The target is a WG repeat-containing protein from an unclassified Leptolyngbya, possibly a single domain of it.

Target sequence: MPVTATKDIAIDESGYVRDYGTIMGQIDSSGYVRDAYGSIVGRIDSVGYVRSADDAIIGQLDSSGYIRNSDGSIVAQIDSSGYLRDGSGNRVTSNPVSPNLALFLTFFQ

Starting nanobody, numbered sequentially along the chain: EVQLVESGGGLVQAGGSLRLSCAASGSISNVKAIGWYRQAPGKQRVVVASITGSGTTKYSNSVKGRFTISRDNAKNTVYLQMNSLKPEDTAVYYCWLDWPLSPNYWGQGTQVTVSS

A model of the two together, with the target as the first chain:
Amino acid sequence: MPVTATKDIAIDESGYVRDYGTIMGQIDSSGYVRDAYGSIVGRIDSVGYVRSADDAIIGQLDSSGYIRNSDGSIVAQIDSSGYLRDGSGNRVTSNPVSPNLALFLTFFQ
Amino acid sequence: EVQLVESGGGLVQAGGSLRLSCAASGSISNVKAIGWYRQAPGKQRVVVASITGSGTTKYSNSVKGRFTISRDNAKNTVYLQMNSLKPEDTAVYYCWLDWPLSPNYWGQGTQVTVSS
């Protein structure tokens, strides 16, 4: 979809992330994150830590829905209705998102 | 809000070259990535090439060695130089731009048709 409409981002059961049907990347069942070219660009672990391809911690999702940089500053939030919001509180997605999709959008896009 | 306008598409014989341009309405120096996807008839849209804000380029395996992505931040424009074109490169080529936590921006597309 050309133009500046809100994101129609979805993640399927195999972990493929799509924007209006176009594959943007994948998060596999072990938490490895691949870009649209198929290359591993990072990892999301089961407790919400996000790591770069070099295994450095670059972010974290906490149990309250706050998404933080490695320095602890809040950069995004999954609100109580499940929508991803940026650091200014603006809604980013048209639909509720899973934790993995939220972290993909925040750190890997 | 950013608008993307592609140009440079057309009809070309196999083995030929085209240069696509994507003009952005705002600065592209701070983008996470900007680049090109293409969609052949009846197929899903797939990545072709991209360039990051820091200048790192990536190419799909089908175009490596034949296509070159570049950008001119002063003109807010990204280019795709397409050489050694093949009929399988026939597609609508979409410019695409990404900022952190922002909607992905897509151009309207430009048609490239490669005849045998």

All structures here are computed, and each verdict on whether a mutation strengthens, weakens or maintains binding is a prediction rather than a measurement.

Problem: The starting nanobody is our first template, the design a trial is built on and compared with. What does K32R, in its CDR1, do?

Solution: The variant is predicted to bind more tightly and becomes the template. Binder Lys32 only rests against target Gln109. Arginine keeps that contact and adds hydrogen bonds to the backbone of target Leu105, Thr106, Phe107 and Gln109. Its broad guanidinium group probably suits the carbonyls exposed where this helix ends.

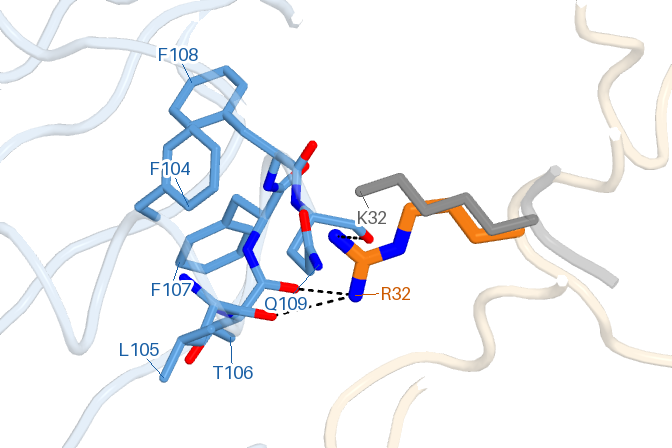
K32R beside target Phe104 through Gln109, with the old side chain gray, the new one orange and target residues blue. Only one of the repeated predictions is pictured each time, with dashes for its possible hydrogen bonds; the discussion ignores those that don't recur across predictions.

Problem: What follows from S102N, in CDR3?

Solution: The modelled interface deteriorates sharply. Binder Ser102 only grazes target Lys7, yet with asparagine the nanobody cannot be placed reliably. So faint a contact does not explain the loss.

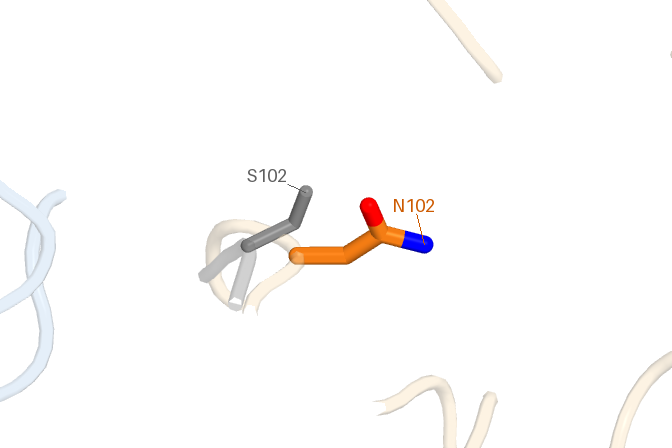
S102N, with no target residue near enough to be drawn.

Problem: N104I trades a CDR3 amide for a hydrocarbon. How does it fare?

Solution: The mutation is predicted to be harmless, with no clear gain, so the template stays. Binder Asn104 hydrogen-bonds to target Lys7 and Asp19, whereas isoleucine lies against target Asp19, Met24 and Gln109. The new packing may offset the lost polar bonds.

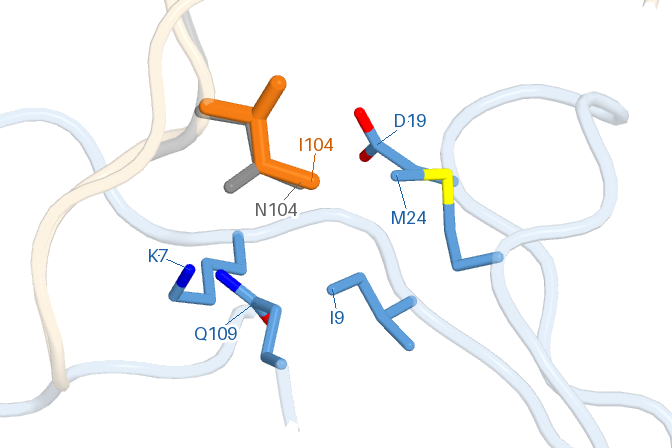
N104I among target Lys7, Ile9, Asp19, Met24 and Gln109.

Problem: What about a larger ring in CDR2, through Y59W?

Solution: Predicted binding is about the same, and the template keeps Tyr59. Either ring merely brushes target Tyr37, so the extra surface apparently goes unused.

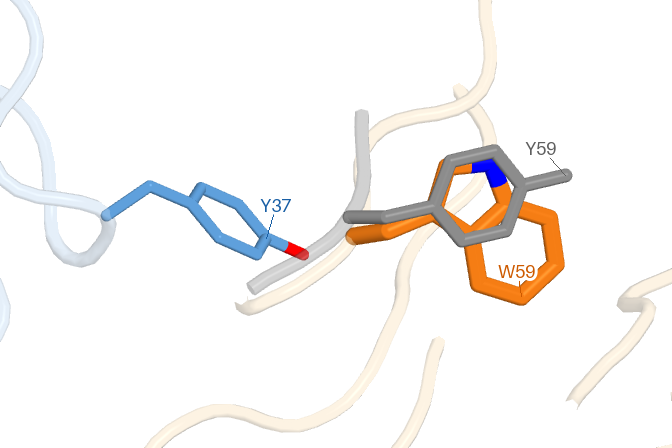
Y59W near target Tyr37.

Problem: And a smaller ring in CDR3, through W99Y?

Solution: This variant is expected to be a stronger binder, and W99Y is carried forward. Neither the template's Trp99 nor the new tyrosine touches the target steadily, and binder Leu101 loses contact with target Ala76 and Leu84. The contacts leave the gain unexplained.

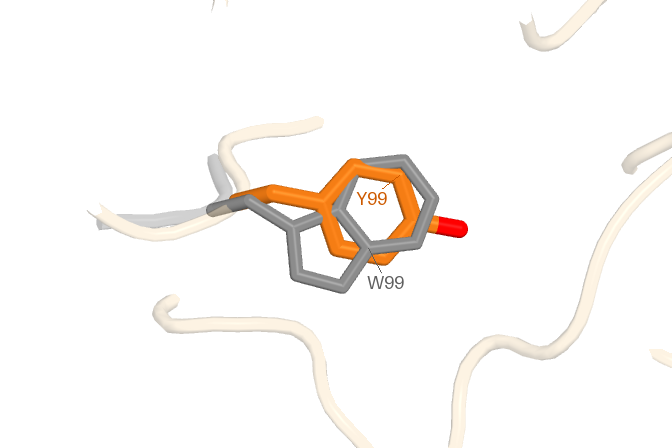
W99Y, with no target residue within drawing distance.

Problem: With Tyr99 in the binder, what happens when R32K restores the original lysine?

Solution: The nanobody is predicted to bind more weakly, so Arg32 stays. Arginine hydrogen-bonds to the backbone of target Leu105, Thr106 and Gln109, while lysine engages only Gln109. Its compact ammonium group seems to span less of the helix end in this template.

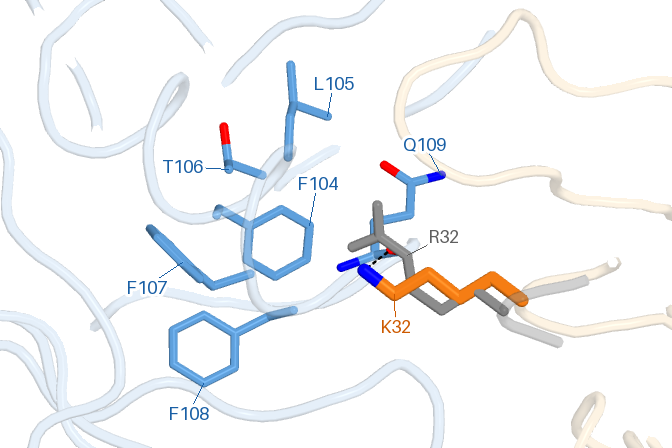
R32K alongside target Phe104 through Gln109.

Problem: How does a ring serve at the same position, in R32H?

Solution: It is predicted to be very harmful and is set aside. Where binder Arg32 bonds to the target backbone, histidine yields no dependable binding arrangement. It may be too short to reach those carbonyls.

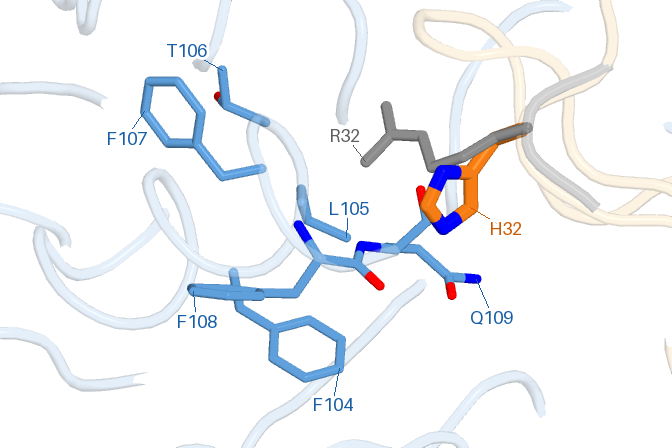
R32H laid onto the earlier design's pose, with target Phe104 through Gln109.

Problem: K58S puts a small, neutral side chain in CDR2. What is the effect?

Solution: The variant is expected to be a much weaker binder, and the template retains Lys58. That lysine forms a salt bridge with target Asp35 and meets target Tyr37 through packing and a backbone hydrogen bond. With serine the nanobody's placement becomes uncertain, plausibly because both charge and reach are gone.

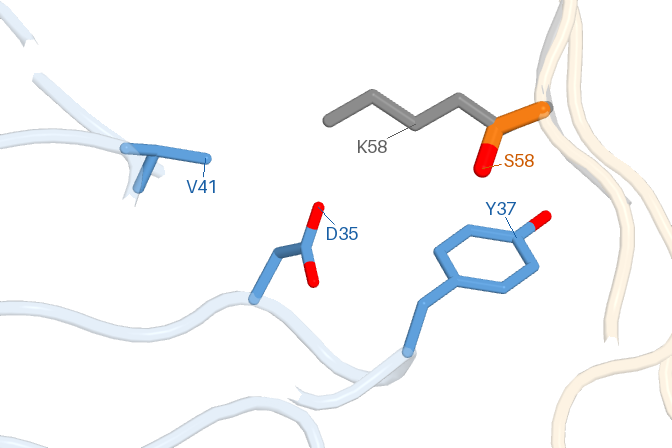
K58S superimposed on the earlier design's pose, with target Asp35, Tyr37 and Val41.

Problem: Binder Leu101, in CDR3, lies next to target Asp86. What does L101R bring?

Solution: The modelled interface deteriorates greatly, and leucine stays. Arginine does form a salt bridge with target Asp86, but it gives up leucine's packing against target Val92 and Thr106. The charge pair probably cannot repay the lost fit and the cost of drawing a charged group out of water.

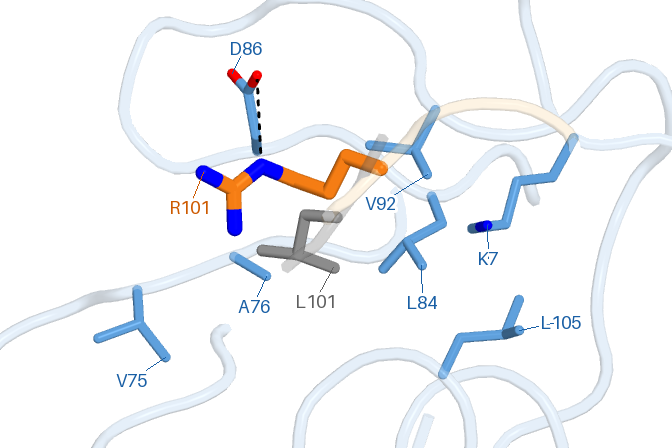
L101R amid target residues including Ala76, Leu84, Asp86 and Val92.

Problem: What happens when S50K lengthens a CDR2 side chain and gives it a charge?

Solution: The variant is predicted to bind far more weakly and is dropped. Binder Ser50 hydrogen-bonds to target Tyr37 through both backbone and side chain. Lysine gives no trustworthy model of the complex, perhaps because it cannot fit where the small hydroxyl sits.

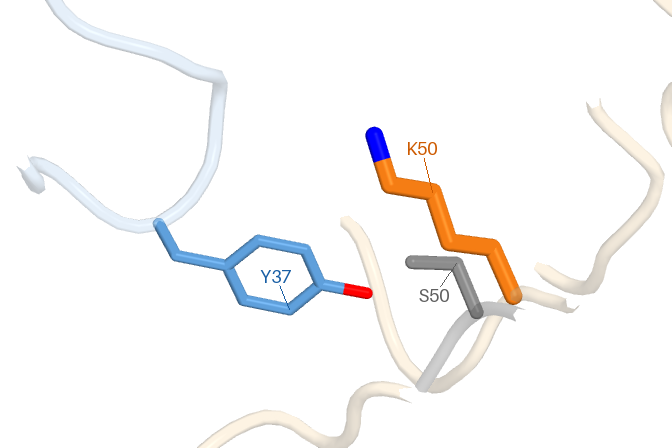
S50K next to target Tyr37.

Problem: L101I keeps the size and chemistry of a CDR3 side chain but moves its branch point. What results?

Solution: The mutation is predicted to be harmful, so the template is unchanged. Isoleucine still meets target Asp86 and Thr106, but exchanges Val92 for Val75 and Ala76. Arginine also loses target Val92, which suggests that leucine's particular shape matters here.

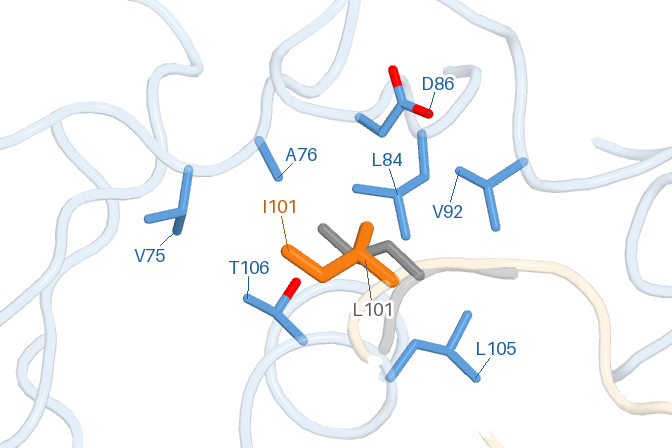
L101I with target residues including Val75, Ala76, Asp86, Val92 and Thr106.

Problem: S50F places an aromatic ring near target Tyr37. How does the design respond?

Solution: It is expected to be a far weaker binder, and its Ser50 is kept. Phenylalanine lacks the hydroxyl that bonds to target Tyr37, and no reliable placement emerges. Together with S50K, this points to a need for a small polar residue.

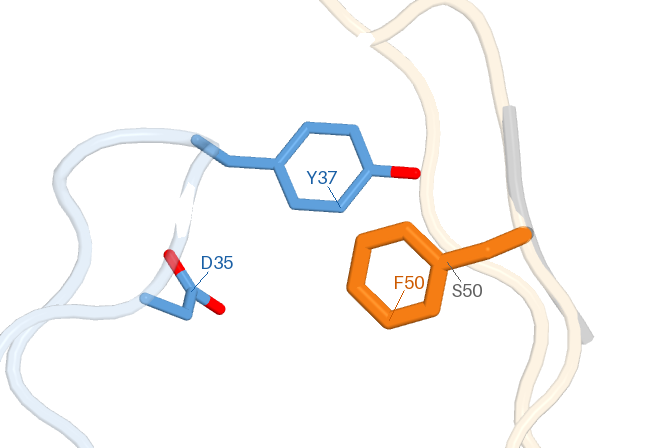
S50F laid onto the earlier design's pose, near target Asp35 and Tyr37.

Problem: What does Y105S, at the end of CDR3, do?

Solution: The modelled interface holds about level, and the template stays. Binder Tyr105 only skims target Val3, and serine has no lasting contact, so there seems to be little to lose.

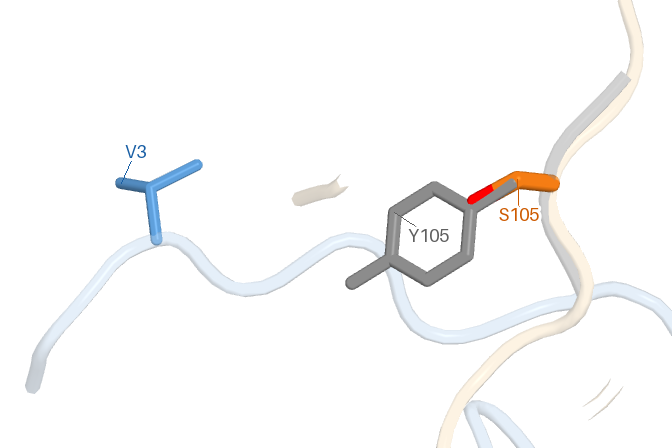
Y105S near target Val3.

Problem: And Y105W, at the same position?

Solution: The modelled interface improves greatly, and this variant becomes the template. In place of tyrosine's glancing contact with target Val3, tryptophan lies against target Lys7. Binder Pro103 gains packing and a backbone hydrogen bond with that lysine, and binder Arg45 gains a hydrogen bond to target Thr22.

In exchange, target Lys7 loses its salt bridge with binder Asp98 and its backbone hydrogen bond with binder Ser102, while binder Arg32 releases target Leu105. The broad indole may give the lysine a good surface to lie on, though the surrounding rearrangement could also contribute.

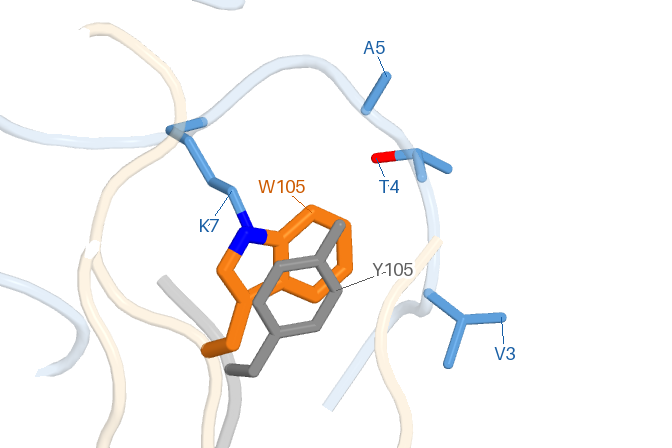
Y105W with target Val3, Thr4, Ala5 and Lys7.

Problem: Now that the template carries Trp105, how does R32H fare?

Solution: Again the nanobody is predicted to bind much more weakly, and arginine stays. Binder Arg32 now bonds to the backbone of target Thr106 and Gln109, whereas histidine leaves the complex without a convincing arrangement. Insufficient reach remains a likely reason.

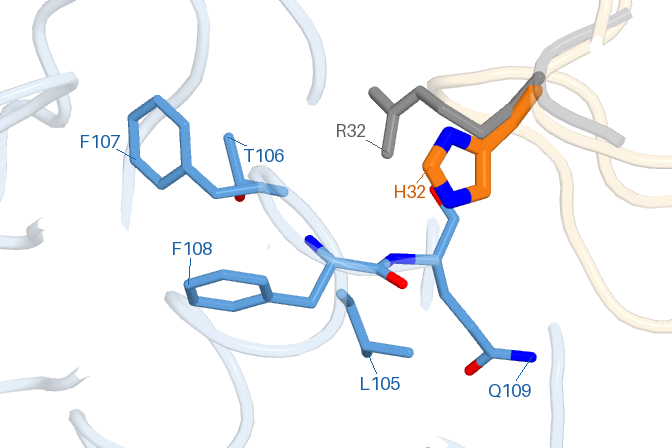
R32H superimposed on the earlier design's pose, beside target Leu105 through Gln109.

Problem: And R32K, on this same template?

Solution: This time it is predicted to be harmless, though it is not adopted. Lysine matches arginine, bonding to the backbone of target Thr106 and Gln109 and resting against Gln109. Arginine's advantage appears to hold only when it engages more of the backbone than lysine does, so a mutation's effect can depend on the rest of the design.

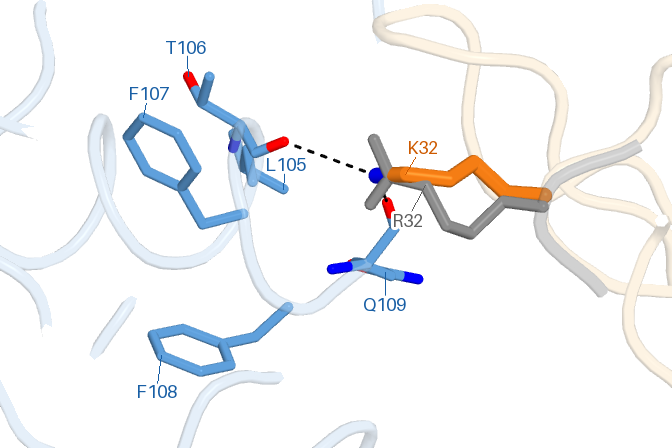
R32K beside target Leu105 through Gln109.

Problem: D98Y replaces a CDR3 acid with an aromatic residue. What follows?

Solution: The mutation is predicted to be very harmful and is not kept. Binder Asp98 touches and hydrogen-bonds to target Gln109, while tyrosine only touches it. Binder Pro103 also loses its backbone hydrogen bond to target Lys7. New contacts, from binder Pro103 to target Ala5 and binder Asn104 to target Asp19, apparently fail to compensate.

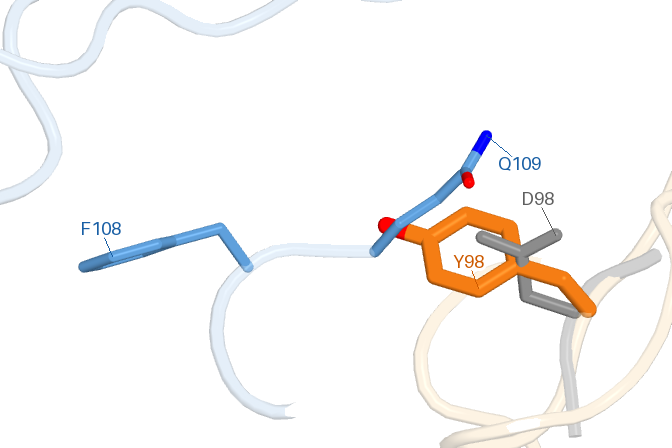
D98Y near target Phe108 and Gln109.

Problem: What if D98R reverses the charge there?

Solution: The variant is expected to be a weaker binder, so the template keeps Asp98. Arginine preserves the packing and hydrogen bond with target Gln109. However, binder Pro103 again loses its bond to target Lys7, and binder Asn104 switches its hydrogen bond from target Gln109 to Asp19. Binder Ser60 gains contact with target Tyr37. Both replacements for Asp98 are bulky and may disturb how CDR3 sits.

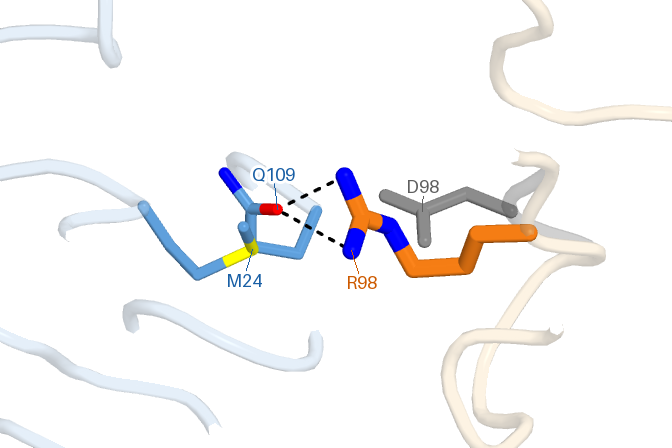
D98R near target Met24 and Gln109.

The best design overall carries K32R/W99Y/Y105W. It is predicted to bind far more tightly than the starting nanobody, and its interface is modelled with confidence.

Final sequence: EVQLVESGGGLVQAGGSLRLSCAASGSISNVRAIGWYRQAPGKQRVVVASITGSGTTKYSNSVKGRFTISRDNAKNTVYLQMNSLKPEDTAVYYCWLDYPLSPNWWGQGTQVTVSS

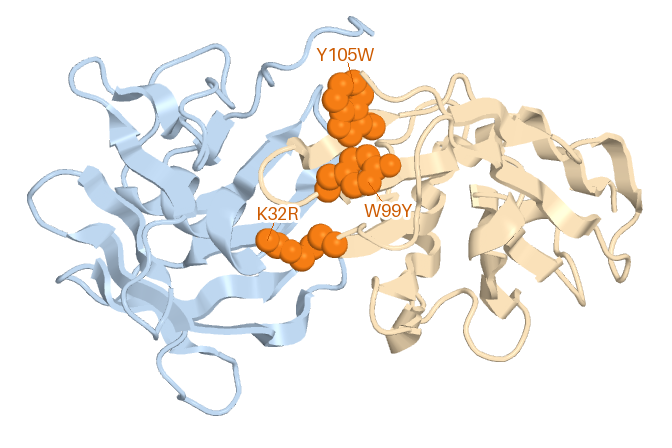
The whole final complex, with the target pale blue, the binder pale orange and the side chains changed by K32R/W99Y/Y105W as orange spheres.

What, then, does this target want from a binder? The predictions favor a long, positively charged hydrogen-bond donor at binder position 32, facing the target's helix end: arginine, or lysine in the final setting. Around target Tyr37 and Asp35, they favor the binder's small, polar Ser50 and charged Lys58. In CDR3 they favor Asp98 beside target Gln109, Leu101 against target Ala76, Asp86 and Thr106, and Trp105 on target Lys7, along with Tyr99 for reasons the contacts do not reveal. Binder Tyr37, Arg45, Trp96 and Trp106 cover the target strand bearing Thr22 and Met24, and binder Val47 meets target Ala36 and Tyr37, though no trial tests these positions.

The predictions tolerate the binder mutations Y59W and N104I. They argue against histidine at binder position 32, bulky residues at 50 or 98, serine at 58, asparagine at 102, and isoleucine or arginine at 101, even when that arginine offers a new salt bridge.